Researcher: What is the target, and where is its site?

Modeller: It is a sporulation protein from Ruminococcus sp., possibly a single domain. The site spans strands and neighbouring loops. All structures and binding effects here are computed, not measured.

Researcher: The target sequence is: MIAVNQKPIFADRIELSGNTDIYFDRCRRLLECTDMLMLLEAGGHRIAVWGHSLSASDYSSSGLHISGEIRAIEFDGGL

The starting binder, a nanobody, is: DVQLVESGGGLVQPGGSLRLSCAASESLVRRYSLAWYRQGPGEQRELVAVILPDDITNYADSVKGRFTISRDNAKNMVYLLMSNLRPEDTAVYYCNRGNIPPWGQGTQVTVSS

The two are predicted to dock like this:
Amino acid sequence: MIAVNQKPIFADRIELSGNTDIYFDRCRRLLECTDMLMLLEAGGHRIAVWGHSLSASDYSSSGLHISGEIRAIEFDGGL
Amino acid sequence: DVQLVESGGGLVQPGGSLRLSCAASESLVRRYSLAWYRQGPGEQRELVAVILPDDITNYADSVKGRFTISRDNAKNMVYLLMSNLRPEDTAVYYCNRGNIPPWGQGTQVTVSS
């Protein structure tokens, strides 16, 4: 059940194209960048992209593109 | 608080084997991804092996075929079986939920001829 009393300040968009490309409209920090794990902060979340042959491009405060074989996406480290 | 405690390190000759253990203080091993990192002298900490909640695993190229990550959910344990060890594997090894502080003390592995 979702209570929607105010418009949330959420401009982030995450676009997944198959299991090979994920695009973040906004990325605050890239905390770890390896071929197995991309760890970033976006939209008030800590987001882990787990996979194989991962690479990052177009990293800036206005976005991030991760490509490779994406196996899992986890929010907030399992809080 | 969740605590991860590493053990099982030691001194081993090249080509030898060791099994590292990671004990979790809570039943988080089943629900979340867990990883082994290592940090050699003067180096940055690097990710070497991961295990996802569905038991999918992945490894850094430098250890692929030689290291095996596994877990025992009943014991809240994650293991790293290291085989055919090389001097380059010398490092302090850490268990973590994906670069989430706090880090444990780690366990030293030294591979020396």

Numbering is sequential along each chain, and substitutions are always in the binder. Which way would S33→Y, in CDR1, move binding?

Modeller: Downward, by prediction. S33 packs on target W50 and hydrogen-bonds to target E74. With tyrosine, no reliable complex emerges, suggesting too little room for a ring.

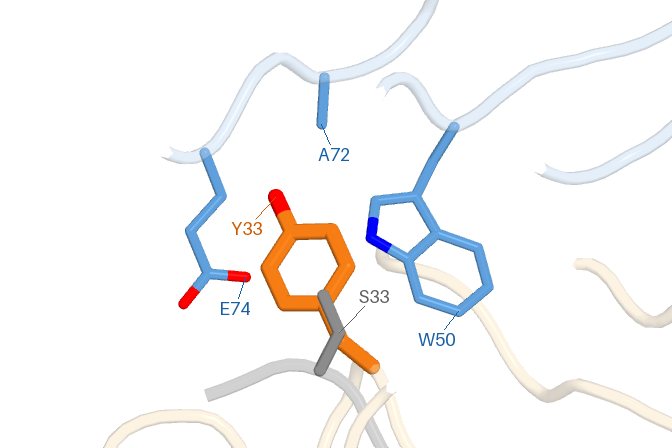
S33→Y near target W50 and E74, with the old side chain gray, the new orange and target residues blue. Throughout, dashed lines are the polar contacts of just the one model drawn; only those that persist from model to model count as bonds in the text.

Researcher: What do Y32→H in CDR1 and G98→E in CDR3 do to affinity?

Modeller: They are predicted to reduce it. Y32 rests on target G78, while G98 grazes target L37, L39 and W50. The variant's placement is uncertain. A charge may suit that hydrophobic patch poorly, though either substitution could be responsible.

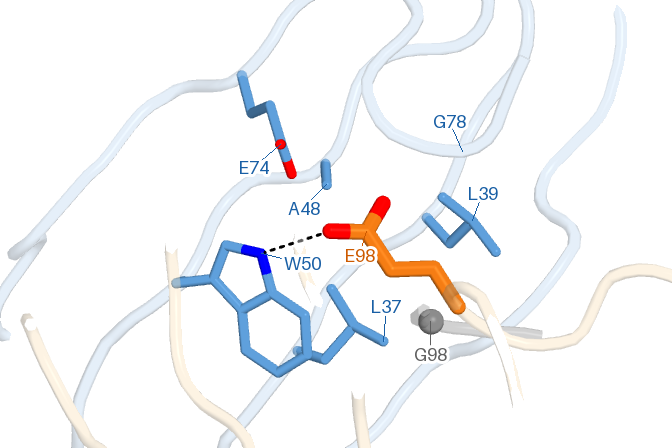
G98→E near target L37, L39 and W50.

Researcher: Would S33→Y with N99→H, in CDR3, outcompete the running best?

Modeller: No, it is predicted to lose, with no dependable docking. N99 hydrogen-bonds to target E32 and, through its backbone, to target R46. Tyrosine already loses alone, so this says little about histidine.

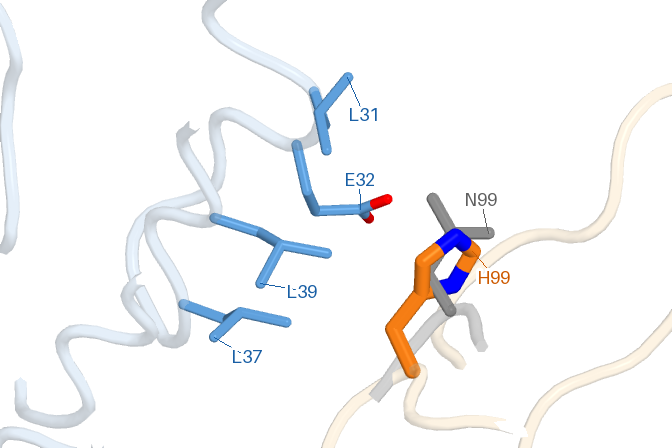
N99→H near target L31 and E32.

Researcher: Is it true that Y32→F with S33→A would leave binding unaffected?

Modeller: No, predicted binding rises, and this becomes the running best. F32 keeps target G78 and adds L79. A33 still packs on target W50 and hydrogen-bonds to E74 through its backbone. Both hydroxyls seem dispensable, but the credit cannot be divided.

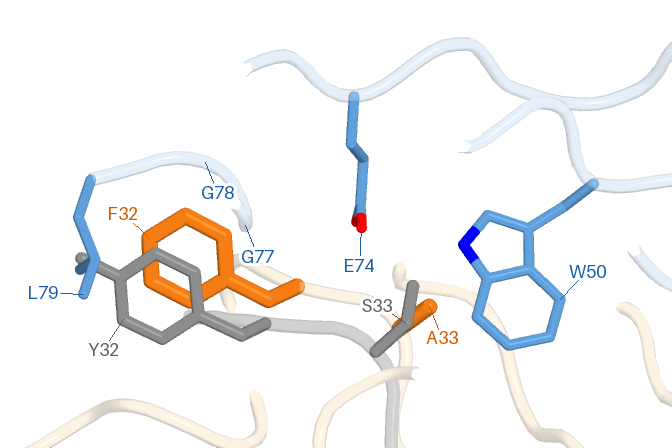
Y32→F and S33→A near target W50, E74, G78 and L79.

Researcher: Is the binder better or worse after I56→V in CDR2 and I100→K in CDR3?

Modeller: Better, as modelled, and both carry forward. V56 retains the packing on target R71. I100 only brushes target R46 and G77, whereas K100 forms a salt bridge with target D76 and packs on R46. That bridge may outweigh R46's like charge and F32 losing target G78, though neither substitution is isolated.

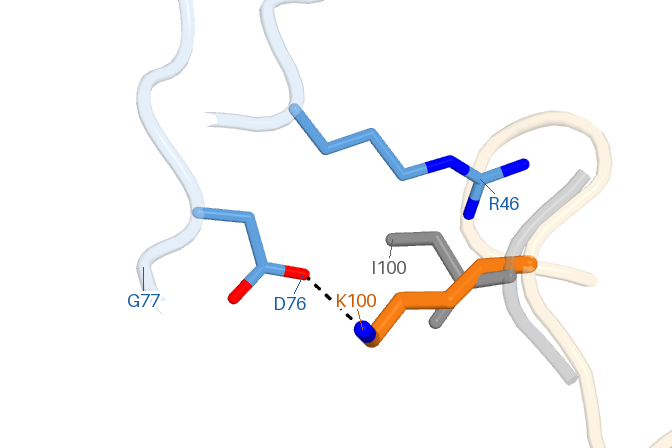
I100→K near target R46, D76 and G77.

Researcher: After Y59→F in CDR2 and G98→R, how well does it bind?

Modeller: Probably far less well. Y59 only skims target M36, and the variant finds no convincing fit. Arginine at 98 may crowd the hydrophobic patch and repel target R46, although Y59→F could contribute.

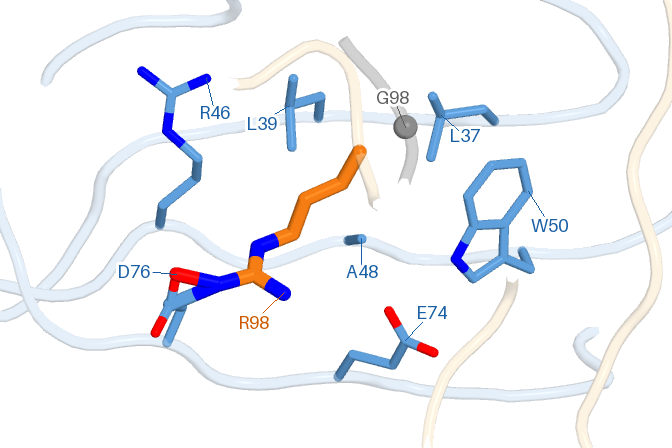
G98→R near target L37, L39, R46 and W50.

Researcher: In what direction, if any, would A35→K in CDR1 move binding?

Modeller: Sharply downward, in the prediction. A35 lies lightly against target W50, and lysine leaves no reliable complex. A long, charged side chain probably cannot fit there.

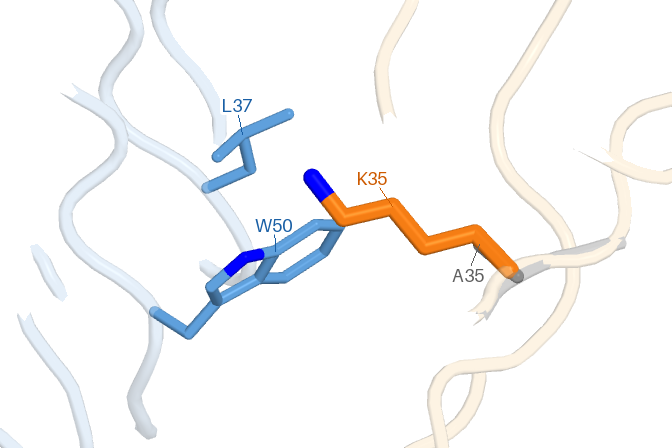
A35→K laid onto the earlier design's pose, near target L37 and W50.

Researcher: What do V56→R and N99→D do to affinity?

Modeller: They greatly reduce predicted affinity, and the docking becomes uncertain. V56 packs on target R71, while N99 bonds to target E32 and packs on L39. Each replacement would face a like charge, so either could repel.

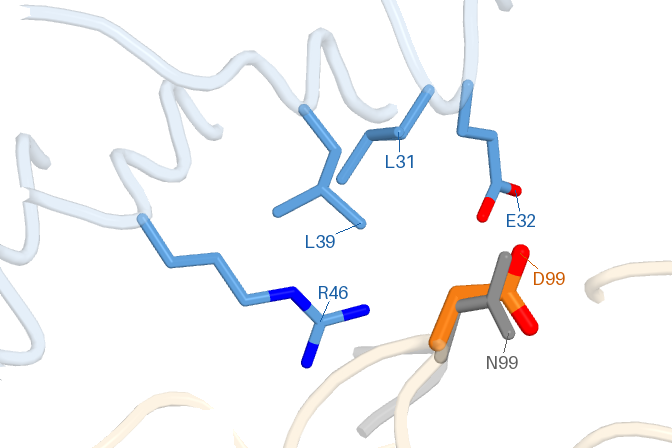
N99→D laid onto the earlier design's pose, near target E32, L39 and R46.

Researcher: Would A33→L with Y59→S outcompete the running best?

Modeller: No, it is expected to lose heavily, with no settled binding mode. Leucine probably overfills A33's space against target W50. Serine's effect on the faint contact with target M36 cannot be separated.

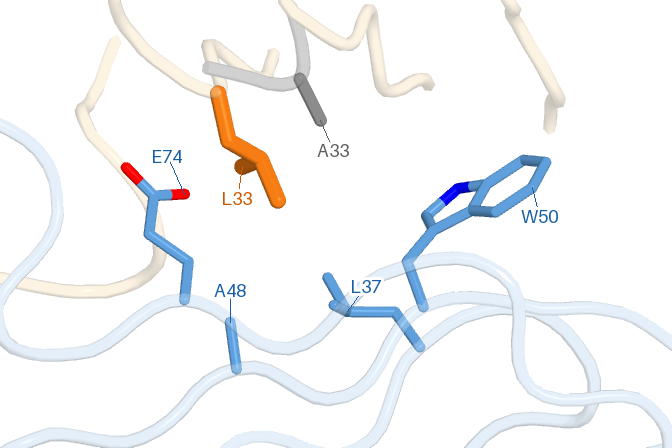
A33→L near target W50 and E74.

Researcher: Would L52→Q with D54→S, both in CDR2, leave binding unaffected?

Modeller: No, predicted binding drops steeply. L52 packs on target W50 and R71, and D54 forms a salt bridge with R71. Giving up both a hydrophobic contact and a charge pair may explain why no clear complex appears.

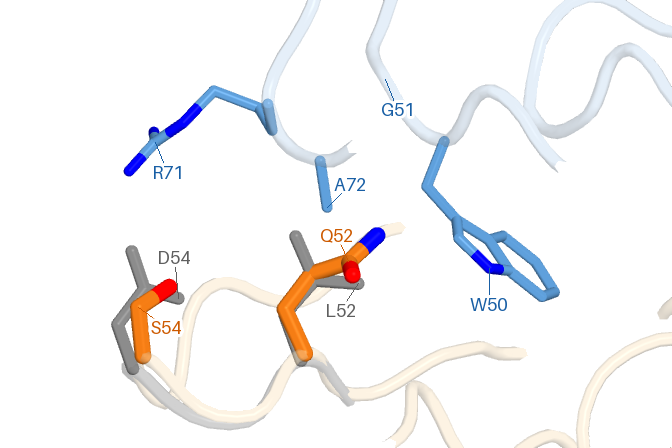
L52→Q and D54→S laid onto the earlier design's pose, near target W50 and R71.

Researcher: Is the binder better or worse after N99→G and K100→P?

Modeller: Much worse, as computed. G99 loses the hydrogen bonds to target E32 and R46. P100 still packs on R46 but cannot bridge to target D76. Binder Y37 gains packing on target E32, apparently too little to compensate.

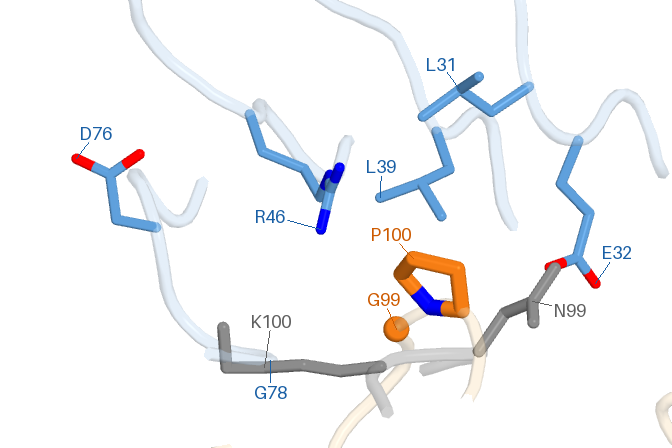
N99→G and K100→P near target E32, R46 and D76.

Researcher: After R31→N in CDR1 and L52→Q, how well does it bind?

Modeller: Probably much less well, and its placement is unresolved. R31 hardly meets target E74, whereas L52 packs on target W50 and R71. Both variants with Q52 lose badly, which suggests the leucine matters without isolating it.

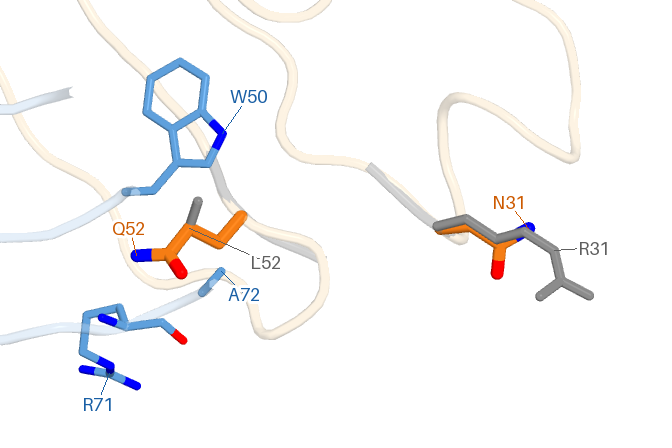
R31→N and L52→Q laid onto the earlier design's pose, near target W50 and R71.

Researcher: Which way would V56→D move binding?

Modeller: Upward, by prediction, giving a new running best. Valine simply packs on target R71. Aspartate keeps that contact, adds a salt bridge to it, and both packs on and hydrogen-bonds to target H52. A short acidic side chain appears to complement this pair.

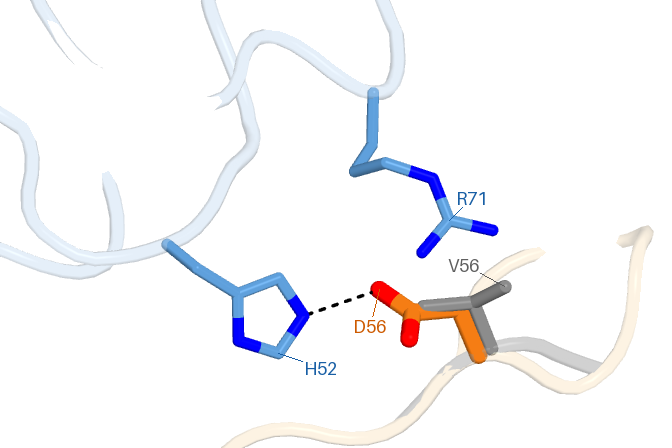
V56→D near target H52 and R71.

Researcher: What does R97→V, in CDR3, do to affinity?

Modeller: It lowers predicted affinity. R97 packs on target G77 and hydrogen-bonds to its backbone, while valine makes no lasting contact. Binder Y37 also loses its hydrogen bond to target E32, so arginine may help seat the surrounding interface.

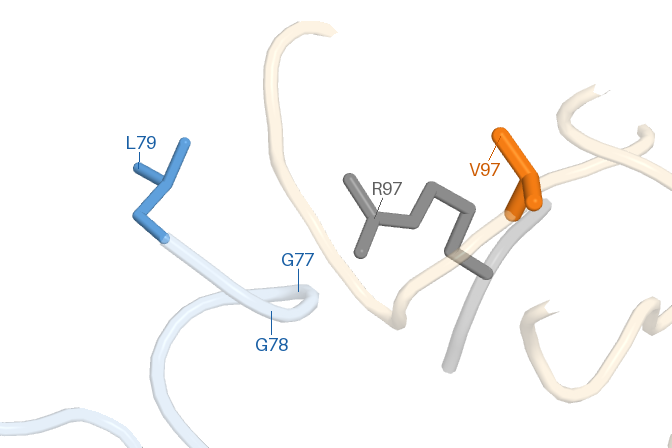
R97→V near target G77, G78 and L79.

Researcher: Would G98→A with N99→R outcompete the running best?

Modeller: Plausibly not; they look evenly matched in the prediction, so neither substitution is kept. A98 packs on target L37 and W50 and makes a backbone hydrogen bond to R46. R99 keeps its own bond to R46 and forms a salt bridge with target E32, but gives up packing on L39. Gains and losses may cancel.

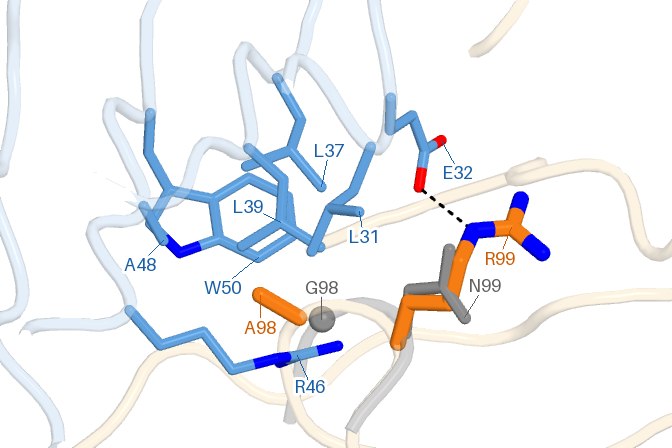
G98→A and N99→R near target E32, L37, R46 and W50.

Researcher: Is it true that R31→I with A33→F would leave binding unaffected?

Modeller: No, modelled binding falls a long way. I31 loses faint contacts with target E74 and L79. F33 packs on target W50, A72 and E74, but the backbone bond to E74 disappears. K100 gains a hydrogen bond to target G77's backbone, yet binder L47 leaves target W50 and D54 loses its bridge to R71. The ring may shift the whole interface.

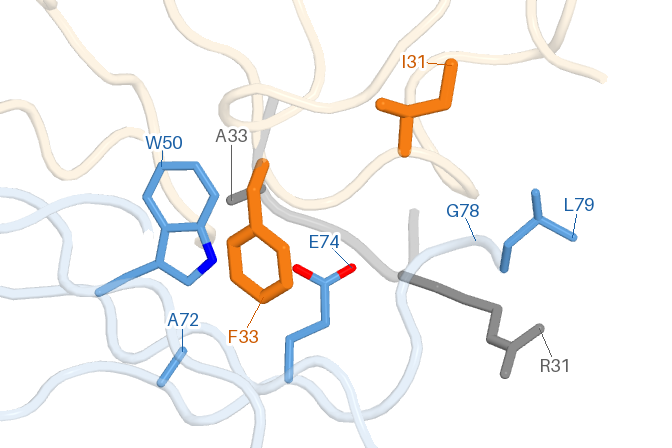
R31→I and A33→F near target W50, A72, E74 and L79.

Researcher: Is the binder better or worse after A33→L and D56→Q?

Modeller: Far worse, as predicted, with no trustworthy complex. Leucine again puts bulk against target W50, and neutral glutamine cannot keep D56's salt bridge to target R71. Either could explain it.

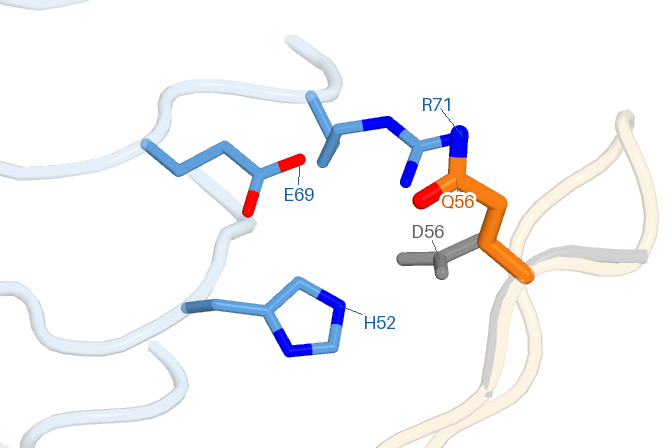
D56→Q laid onto the earlier design's pose, near target H52 and R71.

Researcher: Which design is best overall?

Modeller: The one carrying Y32→F, S33→A, I56→D and I100→K. It is predicted to bind far better than the start, with a confidently modelled interface.

Its sequence is: DVQLVESGGGLVQPGGSLRLSCAASESLVRRFALAWYRQGPGEQRELVAVILPDDDTNYADSVKGRFTISRDNAKNMVYLLMSNLRPEDTAVYYCNRGNKPPWGQGTQVTVSS

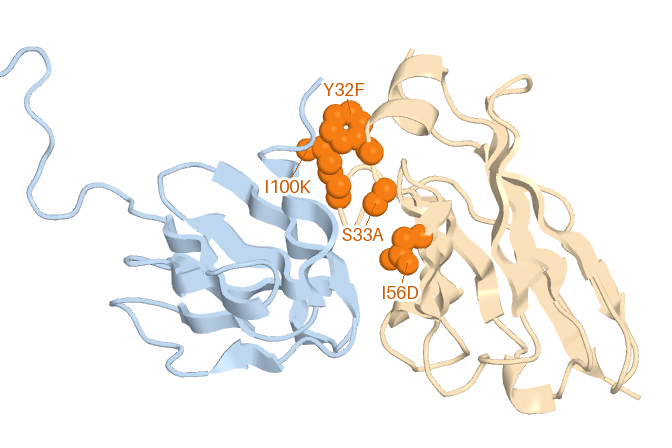
The final complex, with the target pale blue, the binder pale orange and side chains that differ from the start as orange spheres.

Researcher: What does this target want from a binder?

Modeller: The predictions favor covering target W50 with the binder's hydrophobic L47, V50 and L52, plus a small residue at 33. Target R71 suits acidic D54 and D56, with binder D56 and N58 hydrogen-bonding to target H52. Target E32 takes hydrogen bonds from binder Y37 and N99, while binder F32 and R97 hold the loop around target G77. K100 arrives in an improved variant, but its salt bridge is not among the final model's contacts, so its role is less certain.

The predictions disfavor bulk at binder 33, lysine at 35 and shortening R97 to valine. From paired substitutions, they also caution against large charged residues at 98, glutamine at 52, and like charges facing target R71 or E32.